Interviewer: What surface does this nanobody cover on its target, a TIGR03067 domain-containing protein from Gemmata?

Designer: A hydrophobic patch on the target's strands, bordered by charged and polar residues. The structures and binding effects here all come from computation, not measurement.

Interviewer: The target sequence is: MRIPLLTVLTTIALVLAPARGADETTEKELKRFQGEWKVVELTKDGETRKRDKLKDQAWSFKGDKLVPLDNKDDVATIKIDPSKKPAALDIIDKSGDRVESIYKFTGDDKLTICGQTDGKRPTEFAAKKGSGAMLFVLERVKK

The starting binder is: EVQLVESGGGVVQPGGSLRLSCVASRINSNRHQAAWYRQTPGNQRDWLATIIFVDLKYYADSVKGRFTVSRDNAKNTVYLQMNSLRPEDTALYYCRDVAKKYWGQGTLVTVSS

The predicted pose of the binder on its target:
């Protein structure tokens, strides 16, 4: 009597295809950045400037690239770590200089970035007087 | 050690234009984070314009629409394009490295008939 041997390995076969753990989470988060974003607020030294005081500055995220739309030669590479608290964003220019930043999304269409060019990564979303931090608020440009 | 050298100052008539340059030497980085200031005798330095980050630019209200800051990272140079100059723009103009807080020696702009 031939009894077909059902492989117990079927329970192991529910292991997902090649695990990309942090890479998959990072790739999903990076997709949230994609597209064109307008800078709507800047806070530095405790002073907030809104869109009417900022030239119409916009950035485009394309893959891991950040492109300022009024100077497309000044392309930067971004690296994110959404597992950090706050979530980390490094912006690396063509020369290899790094701005260590933090970021958060508010819904799908608002992005807040806090950076500091001459110090350690910020630990809060604030740009108090004397701190050297810069706090940007961006809104997605919809078509 | 970082040295900042401003240039491009001079004498110009009202309504004229000048472009100032700020060249940084001995900098470890090609990204020049800079601000422009000006000073008249007996007064503190007034902030005018800043360029930082990935080409983010912002200006004092007194010069917005007339002055434009820009950067050439390959030359470690920041520029201040000054248009529609007025007699009250007469001053000694300084650049400052924002990250390392260095100052240049200044370049004189005189706007007069």
């Amino acid at each position: 009597m031939r009894i077909p041997l059902l492989t117990v390995l079927t329970t192991i076969a529910l292991v997902l295809a090649p695990a990309r753990g942090a890479d998959e989470t990072t790739e999903k988060e990076l997709k949230r950045f994609q597209g064109e974003w307008k800078v709507v607020e800047l806070t530095k030294d405790g002073e907030t400037r809104k869109r009417d005081k900022l030239k119409d500055q916009a950035w485009s995220f394309k893959g891991d690239k950040l492109v300022p739309l009024d100077n497309k030669d000044d392309v930067a590479t971004i690296k994110i770590d959404p597992s950090k608290k706050p979530a980390a964003l490094d912006i690396i220019d063509k020369s290899g200089d790094r701005v260590e930043s933090i970021y958060k999304f508010t819904g799908d269409d608002k992005l807040t970035i806090c950076g500091q060019t001459d110090g350690k990564r910020p630990t809060e979303f604030a740009a108090k007087k004397g701190s050297g931090a810069m706090l940007f608020v961006l809104e997605r440009v919809k078509k | 050690e970082v040295q900042l050298v401003e240039s491009g100052g001079g004498v110009v008539q009202p309504g004229g234009s000048l472009r100032l340059s700020c060249v940084a030497s001995r900098i470890n980085s090609n990204r020049h984070q800079a601000a422009w200031y000006r000073q008249t005798p007996g007064n503190q330095r007034d902030w005018l314009a800043t360029i930082i980050f990935v080409d983010l630019k912002y200006y004092a209200d007194s010069v917005k629409g007339r002055f434009t800051v820009s950067r050439d990272n390959a030359k470690n140079t920041v520029y201040l394009q000054m248009n529609s100059l007025r007699p009250e723009d007469t001053a000694l103009y300084y650049c400052r490295d924002v990250a390392k807080k260095y100052w240049g020696q200044g370049t004189l702009v005189t706007v007069s008939s």

Numbering is sequential along each chain, with no antibody scheme, and mutations are always in the binder. What about p.Tyr58Arg, in CDR2?

Designer: Tyr58 rests against the target's Leu42, Lys44 and Arg49. Computed binding drops sharply, and no reliable pose emerges. Another positive charge beside Lys44 and Arg49 may be repelled. The starting design remains the current lead.

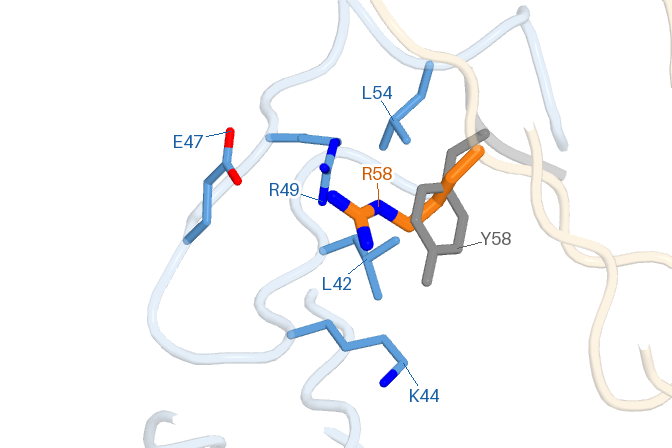
Mutation p.Tyr58Arg overlaid on the earlier pose near target Leu42, Lys44 and Arg49, with the old side chain gray, the new orange and target residues blue. Here and below, any dashes link polar atoms that lie close in one sampled model; some don't hold up in repeat predictions, and the text doesn't count them.

Interviewer: And p.Ser29Thr, in CDR1?

Designer: Ser29 only grazes target Asp97. Computed binding is essentially unchanged, so the mutation is not kept. Threonine makes the same glancing contact, and the loss of a few neighboring contacts seems to matter little.

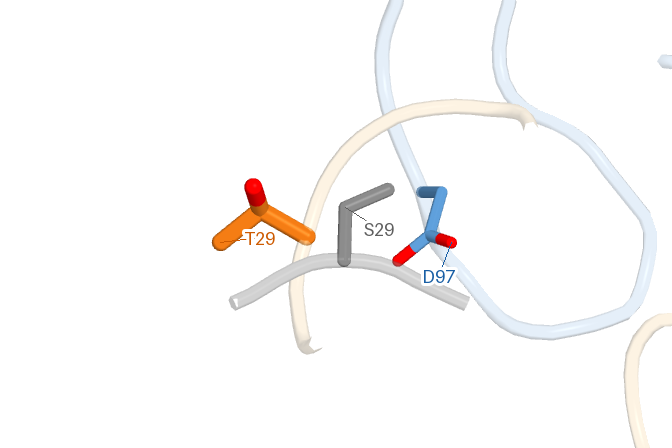
Mutation p.Ser29Thr near target Asp97, with the old binder overlaid on the new pose.

Interviewer: What if p.Ser29Leu, p.Tyr58Gly and p.Ala99Asn come together?

Designer: Besides the serine and tyrosine contacts just described, this involves Ala99 in CDR3, which brushes target Thr117 and Asp118. The set is expected to hurt and is dropped. Asn99 packs against both residues, but Leu29 has no steady partner and Gly58 only skims target Leu42 and Met134. Losing the ring could be the cost, though this step cannot isolate it.

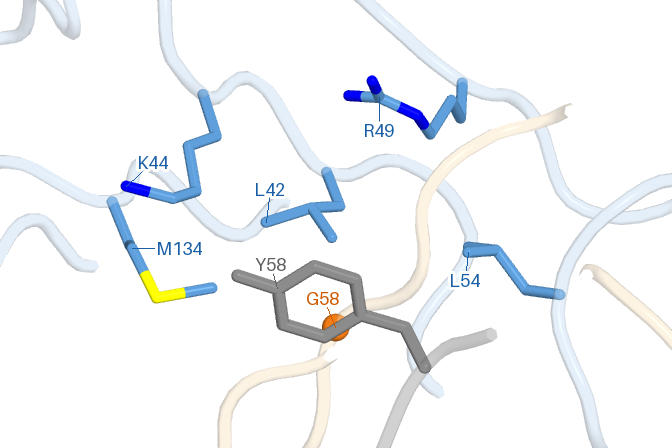
Mutation p.Tyr58Gly near target Leu42, Lys44, Arg49 and Met134.

Interviewer: How does p.Lys101Ala fare?

Designer: Lys101, in CDR3, has only a faint contact with target Asp118. Computed binding holds level, and the current lead stays. Alanine makes no lasting contact, suggesting that the lysine contributes little despite the opposite charge nearby.

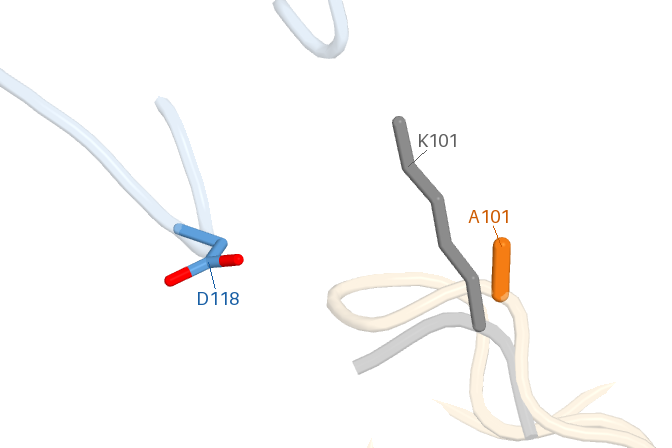
Mutation p.Lys101Ala near target Asp118.

Interviewer: And another lysine, with p.Lys57Val?

Designer: Lys57, in CDR2, forms a salt bridge with target Asp70 and a backbone hydrogen bond to Gln57. The mutation is computed to be strongly unfavorable and is discarded. There is no dependable pose to inspect, but a short, uncharged valine cannot supply that salt bridge.

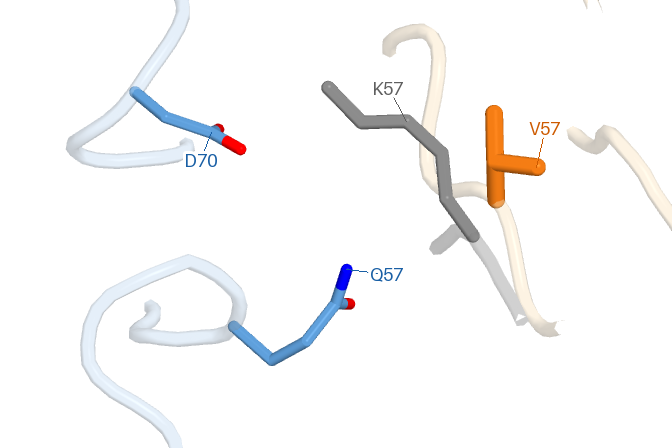
Mutation p.Lys57Val near target Gln57 and Asp70.

Interviewer: What does p.Ser29Lys do?

Designer: It replaces the serine at the edge of target Asp97. Computed binding hardly moves, so serine stays. Lysine also just brushes the aspartate, forming no salt bridge. This position is probably too peripheral for charge to count.

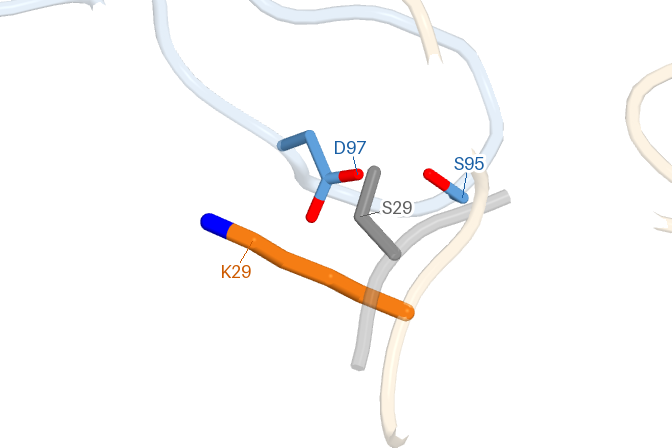
Mutation p.Ser29Lys near target Ser95 and Asp97.

Interviewer: Next is p.Val54Met, in CDR2.

Designer: Val54 packs against target Leu66, Pro68 and Ala76, with a backbone hydrogen bond to Trp59. Computed binding goes up greatly, making this the current lead. Methionine retains those contacts and adds packing with Trp59 and Val67, while the binder's Ile52 gains target Leu42 and Phe136. The longer, flexible side chain probably fills the hydrophobic pocket more completely.

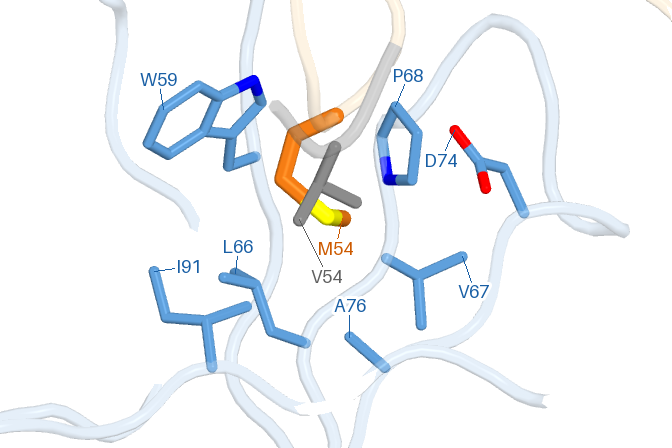
Mutation p.Val54Met among target Trp59, Leu66, Val67, Pro68 and Ala76.

Interviewer: On that background, what about p.Leu56Ile?

Designer: Leu56 lies against target Val39, Leu42, Leu54, Gln57 and Phe136. The swap is computed to be neutral and is not adopted. Isoleucine keeps Val39 and Gln57, loses the others and picks up Trp59. One hydrophobic fit apparently substitutes for another.

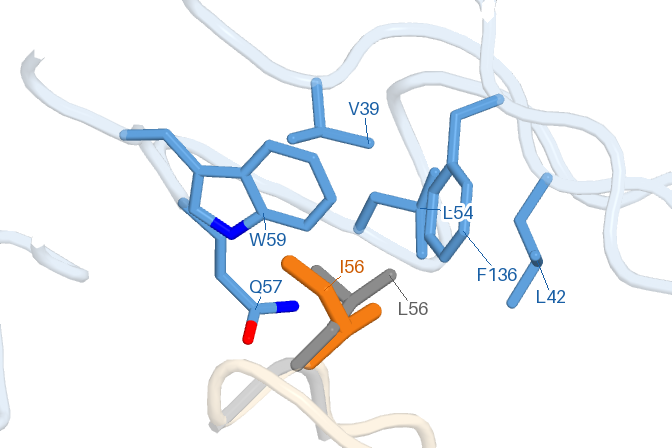
Mutation p.Leu56Ile among target Val39, Leu42, Gln57, Trp59 and Phe136.

Interviewer: And p.Lys57Thr?

Designer: Lys57 still pairs with target Asp70 and bonds through its backbone to Gln57. Computed binding falls steeply, with no trustworthy pose, so lysine stays. Threonine is polar but, like valine, uncharged and beta-branched. Either the missing salt bridge or a disturbed backbone could explain both results.

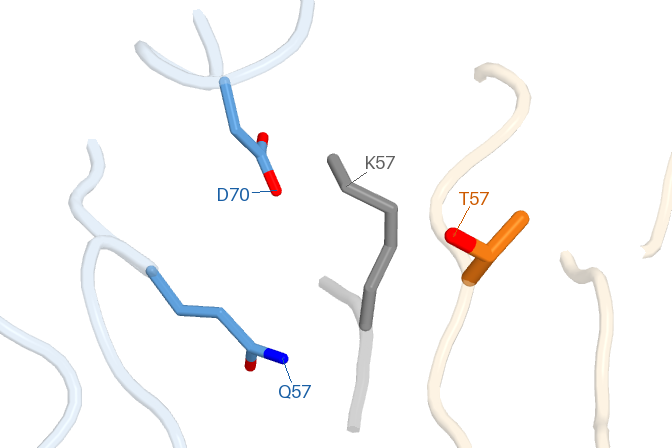
Mutation p.Lys57Thr near target Gln57 and Asp70.

Interviewer: What happens with p.Tyr58Phe?

Designer: In the current lead, Tyr58 contacts target Leu42, Arg49 and Leu54. Removing its hydroxyl is expected to hurt badly, and the tyrosine is retained. The variant has no convincing pose. The contacts do not explain this, since they show no hydrogen bond from that hydroxyl.

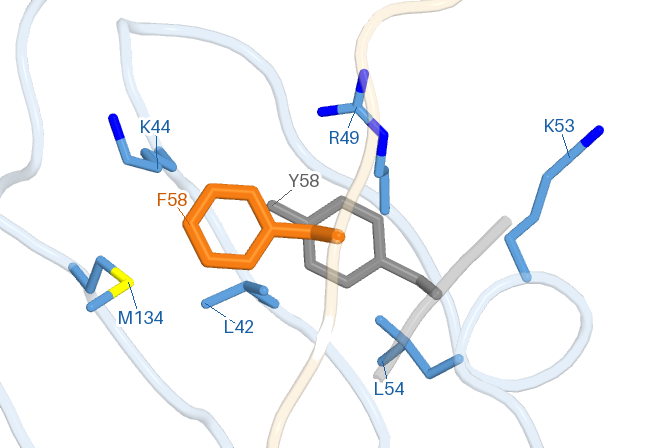
Mutation p.Tyr58Phe near target Leu42, Lys44, Arg49 and Leu54.

Interviewer: How about p.Met54Leu, p.Leu56Ile and p.Tyr58Leu together?

Designer: Met54 occupies the pocket by target Trp59, while Leu56 and Tyr58 share Leu42 and Leu54. Computed binding goes down, so the current lead stands. The new leucine at 54 reaches target Ile91 but loses Val67, Pro68 and Ala76, and both Ile56 and Leu58 lose target Leu54. Since isoleucine alone is neutral, the two new leucines are likelier causes.

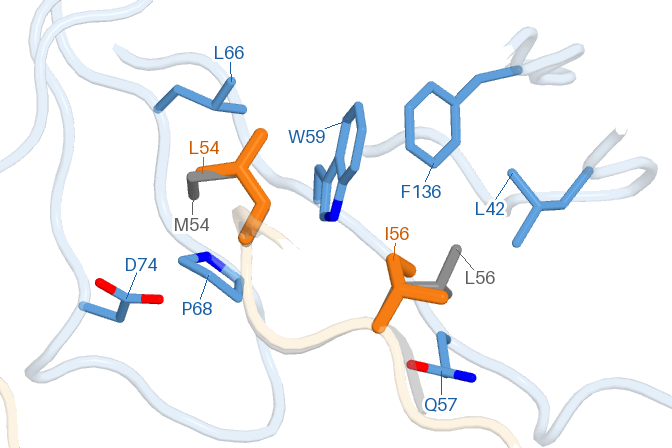
Mutations p.Met54Leu and p.Leu56Ile near target Trp59, Leu66, Pro68 and Phe136.

Interviewer: What about p.Asp55Ser, also in CDR2?

Designer: Asp55 touches target Pro68, hydrogen-bonds to Asn71 and sits close to Asp74. The mutation is computed to be favorable and joins the current lead. Serine keeps Pro68 and the Asn71 bond, and adds side-chain and backbone hydrogen bonds to Asp74. It plausibly turns repulsion between two negative charges into attraction.

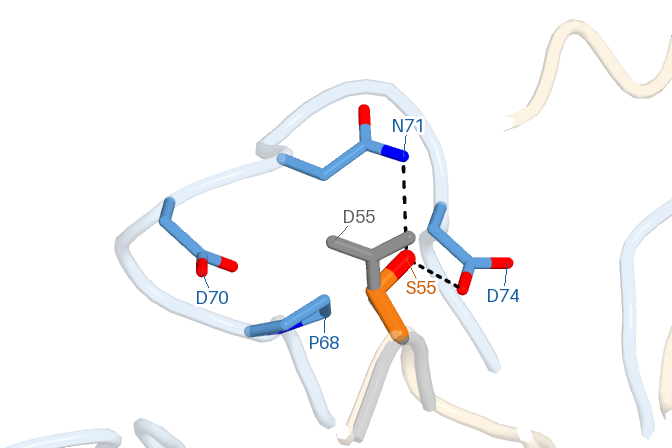
Mutation p.Asp55Ser near target Pro68, Asn71 and Asp74.

Interviewer: Then p.Asn30Leu, p.Ser55Lys and p.Tyr58Gly?

Designer: Asn30, in CDR1, now skims target Thr117 and Asp118. Ser55 bonds to Asn71 and Asp74, and Tyr58 covers Leu42, Arg49 and Leu54. Together the mutations are expected to hurt severely, and none is kept. No credible pose remains. Losing both the serine's bonds and the tyrosine's packing may be responsible, but lysine at 55 cannot be judged separately.

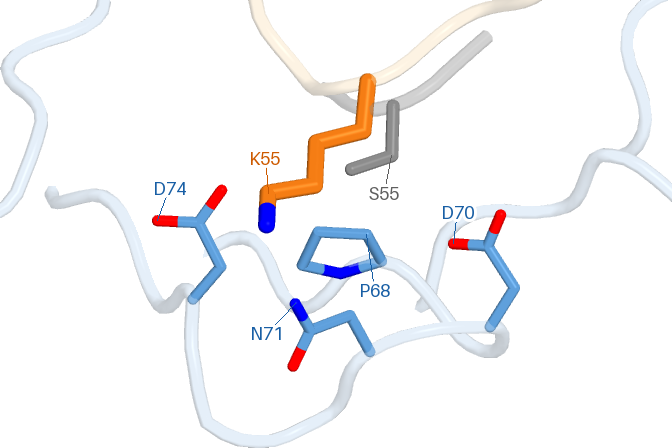
Mutation p.Ser55Lys near target Pro68, Asp70, Asn71 and Asp74.

Interviewer: And p.Asn30Ser, p.Arg31Phe and p.Ala99Asp?

Designer: All three old residues touch the target lightly: Asn30 at Thr117 and Asp118, Arg31 at Ser95 and Asp97, and Ala99 at Thr117. The combination is expected to help, and all three enter the current lead. Asp99 hydrogen-bonds to Thr117 and packs against Asp118, whereas Ser30 grazes Asp97 and Phe31 has no steady partner. The new bond is a plausible contributor, but no single mutation can take the credit.

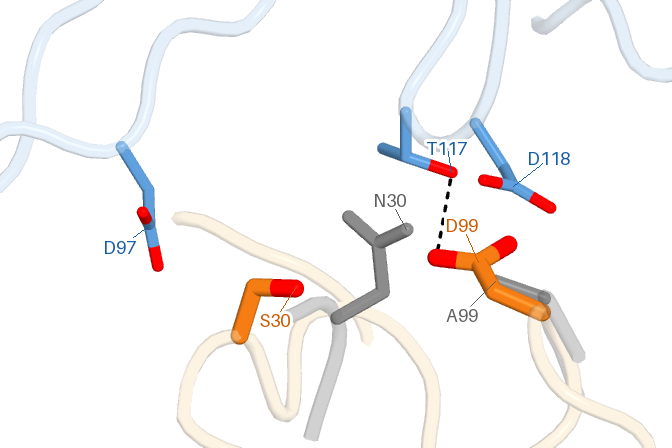
Mutations p.Ala99Asp and p.Asn30Ser near target Asp97, Thr117 and Asp118.

Interviewer: What does p.Ile52Phe do in CDR2?

Designer: Ile52 nestles against target Leu42, Met134 and Phe136. Computed binding goes down a long way, so isoleucine stays. Phenylalanine keeps only Met134, and the binder's Gln33, Met54 and Leu56 also lose contacts. The ring is probably too bulky and pushes its neighbors out of place.

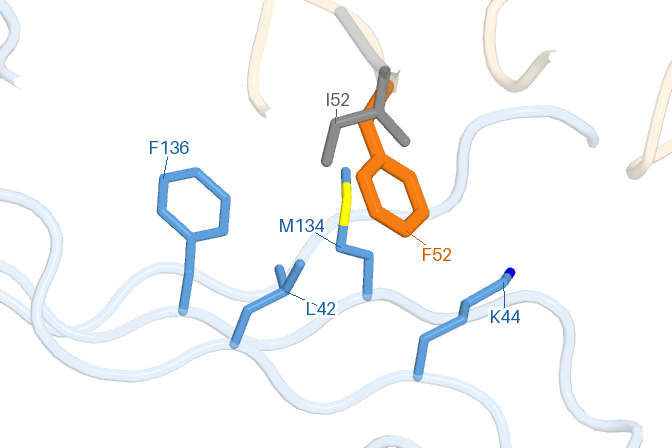
Mutation p.Ile52Phe near target Leu42, Met134 and Phe136.

Interviewer: And p.Leu56Ile on this newer background?

Designer: Here Leu56 meets target Val39, Leu42, Gln57 and Phe136. Computed binding stays about the same, leaving leucine in place. Isoleucine touches Val39 and Trp59, while the binder's Ser30 gains a hydrogen bond to target Asp97. Small gains elsewhere may offset the reduced packing.

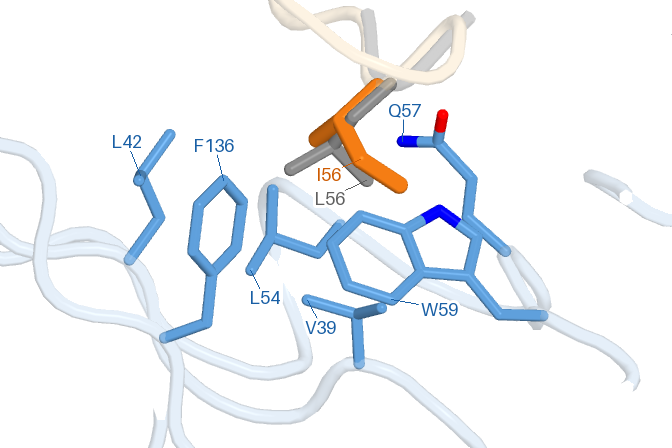
Mutation p.Leu56Ile near target Val39, Leu42, Trp59 and Phe136.

Interviewer: What about p.Ser29Thr, p.Ser55Asp and p.Leu56Tyr?

Designer: Ser29 brushes target Asp97, Ser55 bonds to Asn71 and Asp74, and Leu56 sits on the patch around Val39. This set is computed to be highly unfavorable and is dropped. Thr29 has no stable contact, and Asp55 gives up the Asp74 bonds for a like-charge encounter. Tyr56 adds target Leu54 and Trp59, but more contacts need not mean a better fit. Renewed repulsion agrees with the earlier step at 55, though crowding by tyrosine may contribute.

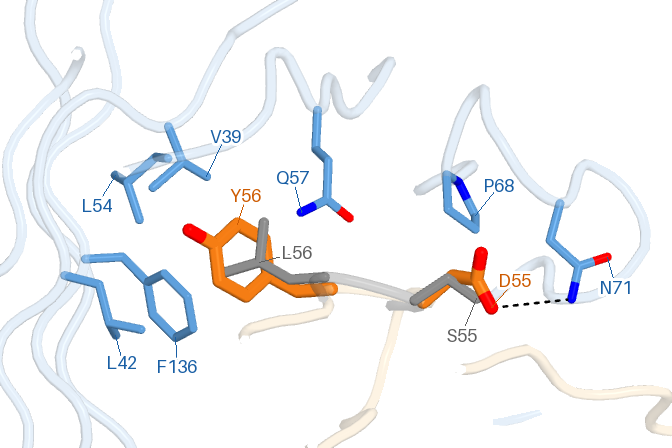
Mutations p.Leu56Tyr and p.Ser55Asp near target Val39, Leu42, Pro68, Asn71 and Phe136.

Interviewer: Which design comes out best overall?

Designer: The one carrying p.Asn30Ser, p.Arg31Phe, p.Val54Met, p.Asp55Ser and p.Ala99Asp. Its computed binding is far above the starting design's, and its interface is predicted with confidence.

Its sequence is: EVQLVESGGGVVQPGGSLRLSCVASRINSSFHQAAWYRQTPGNQRDWLATIIFMSLKYYADSVKGRFTVSRDNAKNTVYLQMNSLRPEDTALYYCRDVDKKYWGQGTLVTVSS

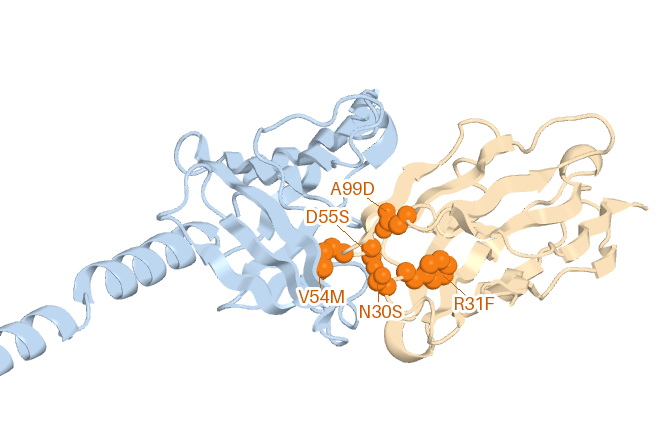
The final complex, with the target pale blue, the binder pale orange and side chains that differ from the start as orange spheres.

Interviewer: So what does this target want from a binder?

Designer: The predictions favor an interface carried by CDR2, with closely fitted hydrophobic side chains at its center. That means isoleucine at 52 against target Leu42, Met134 and Phe136, methionine at 54 in the Trp59 pocket, and leucine or isoleucine at 56. The binder's Phe53, never varied, packs against target Ile91, Val99 and Phe136.

Around that core, they favor a small, neutral hydrogen-bonding residue at 55 for target Asn71 and Asp74, lysine at 57 for Asp70, and tyrosine at 58 against Leu42 and Arg49. Aspartate at 99 reaches target Thr117, though its support comes only from a combined step. Positions 29 and 101 appear to matter little.

They argue against a bulky ring at 52, a negative charge at 55, short uncharged residues at 57, and replacing Tyr58, even with phenylalanine.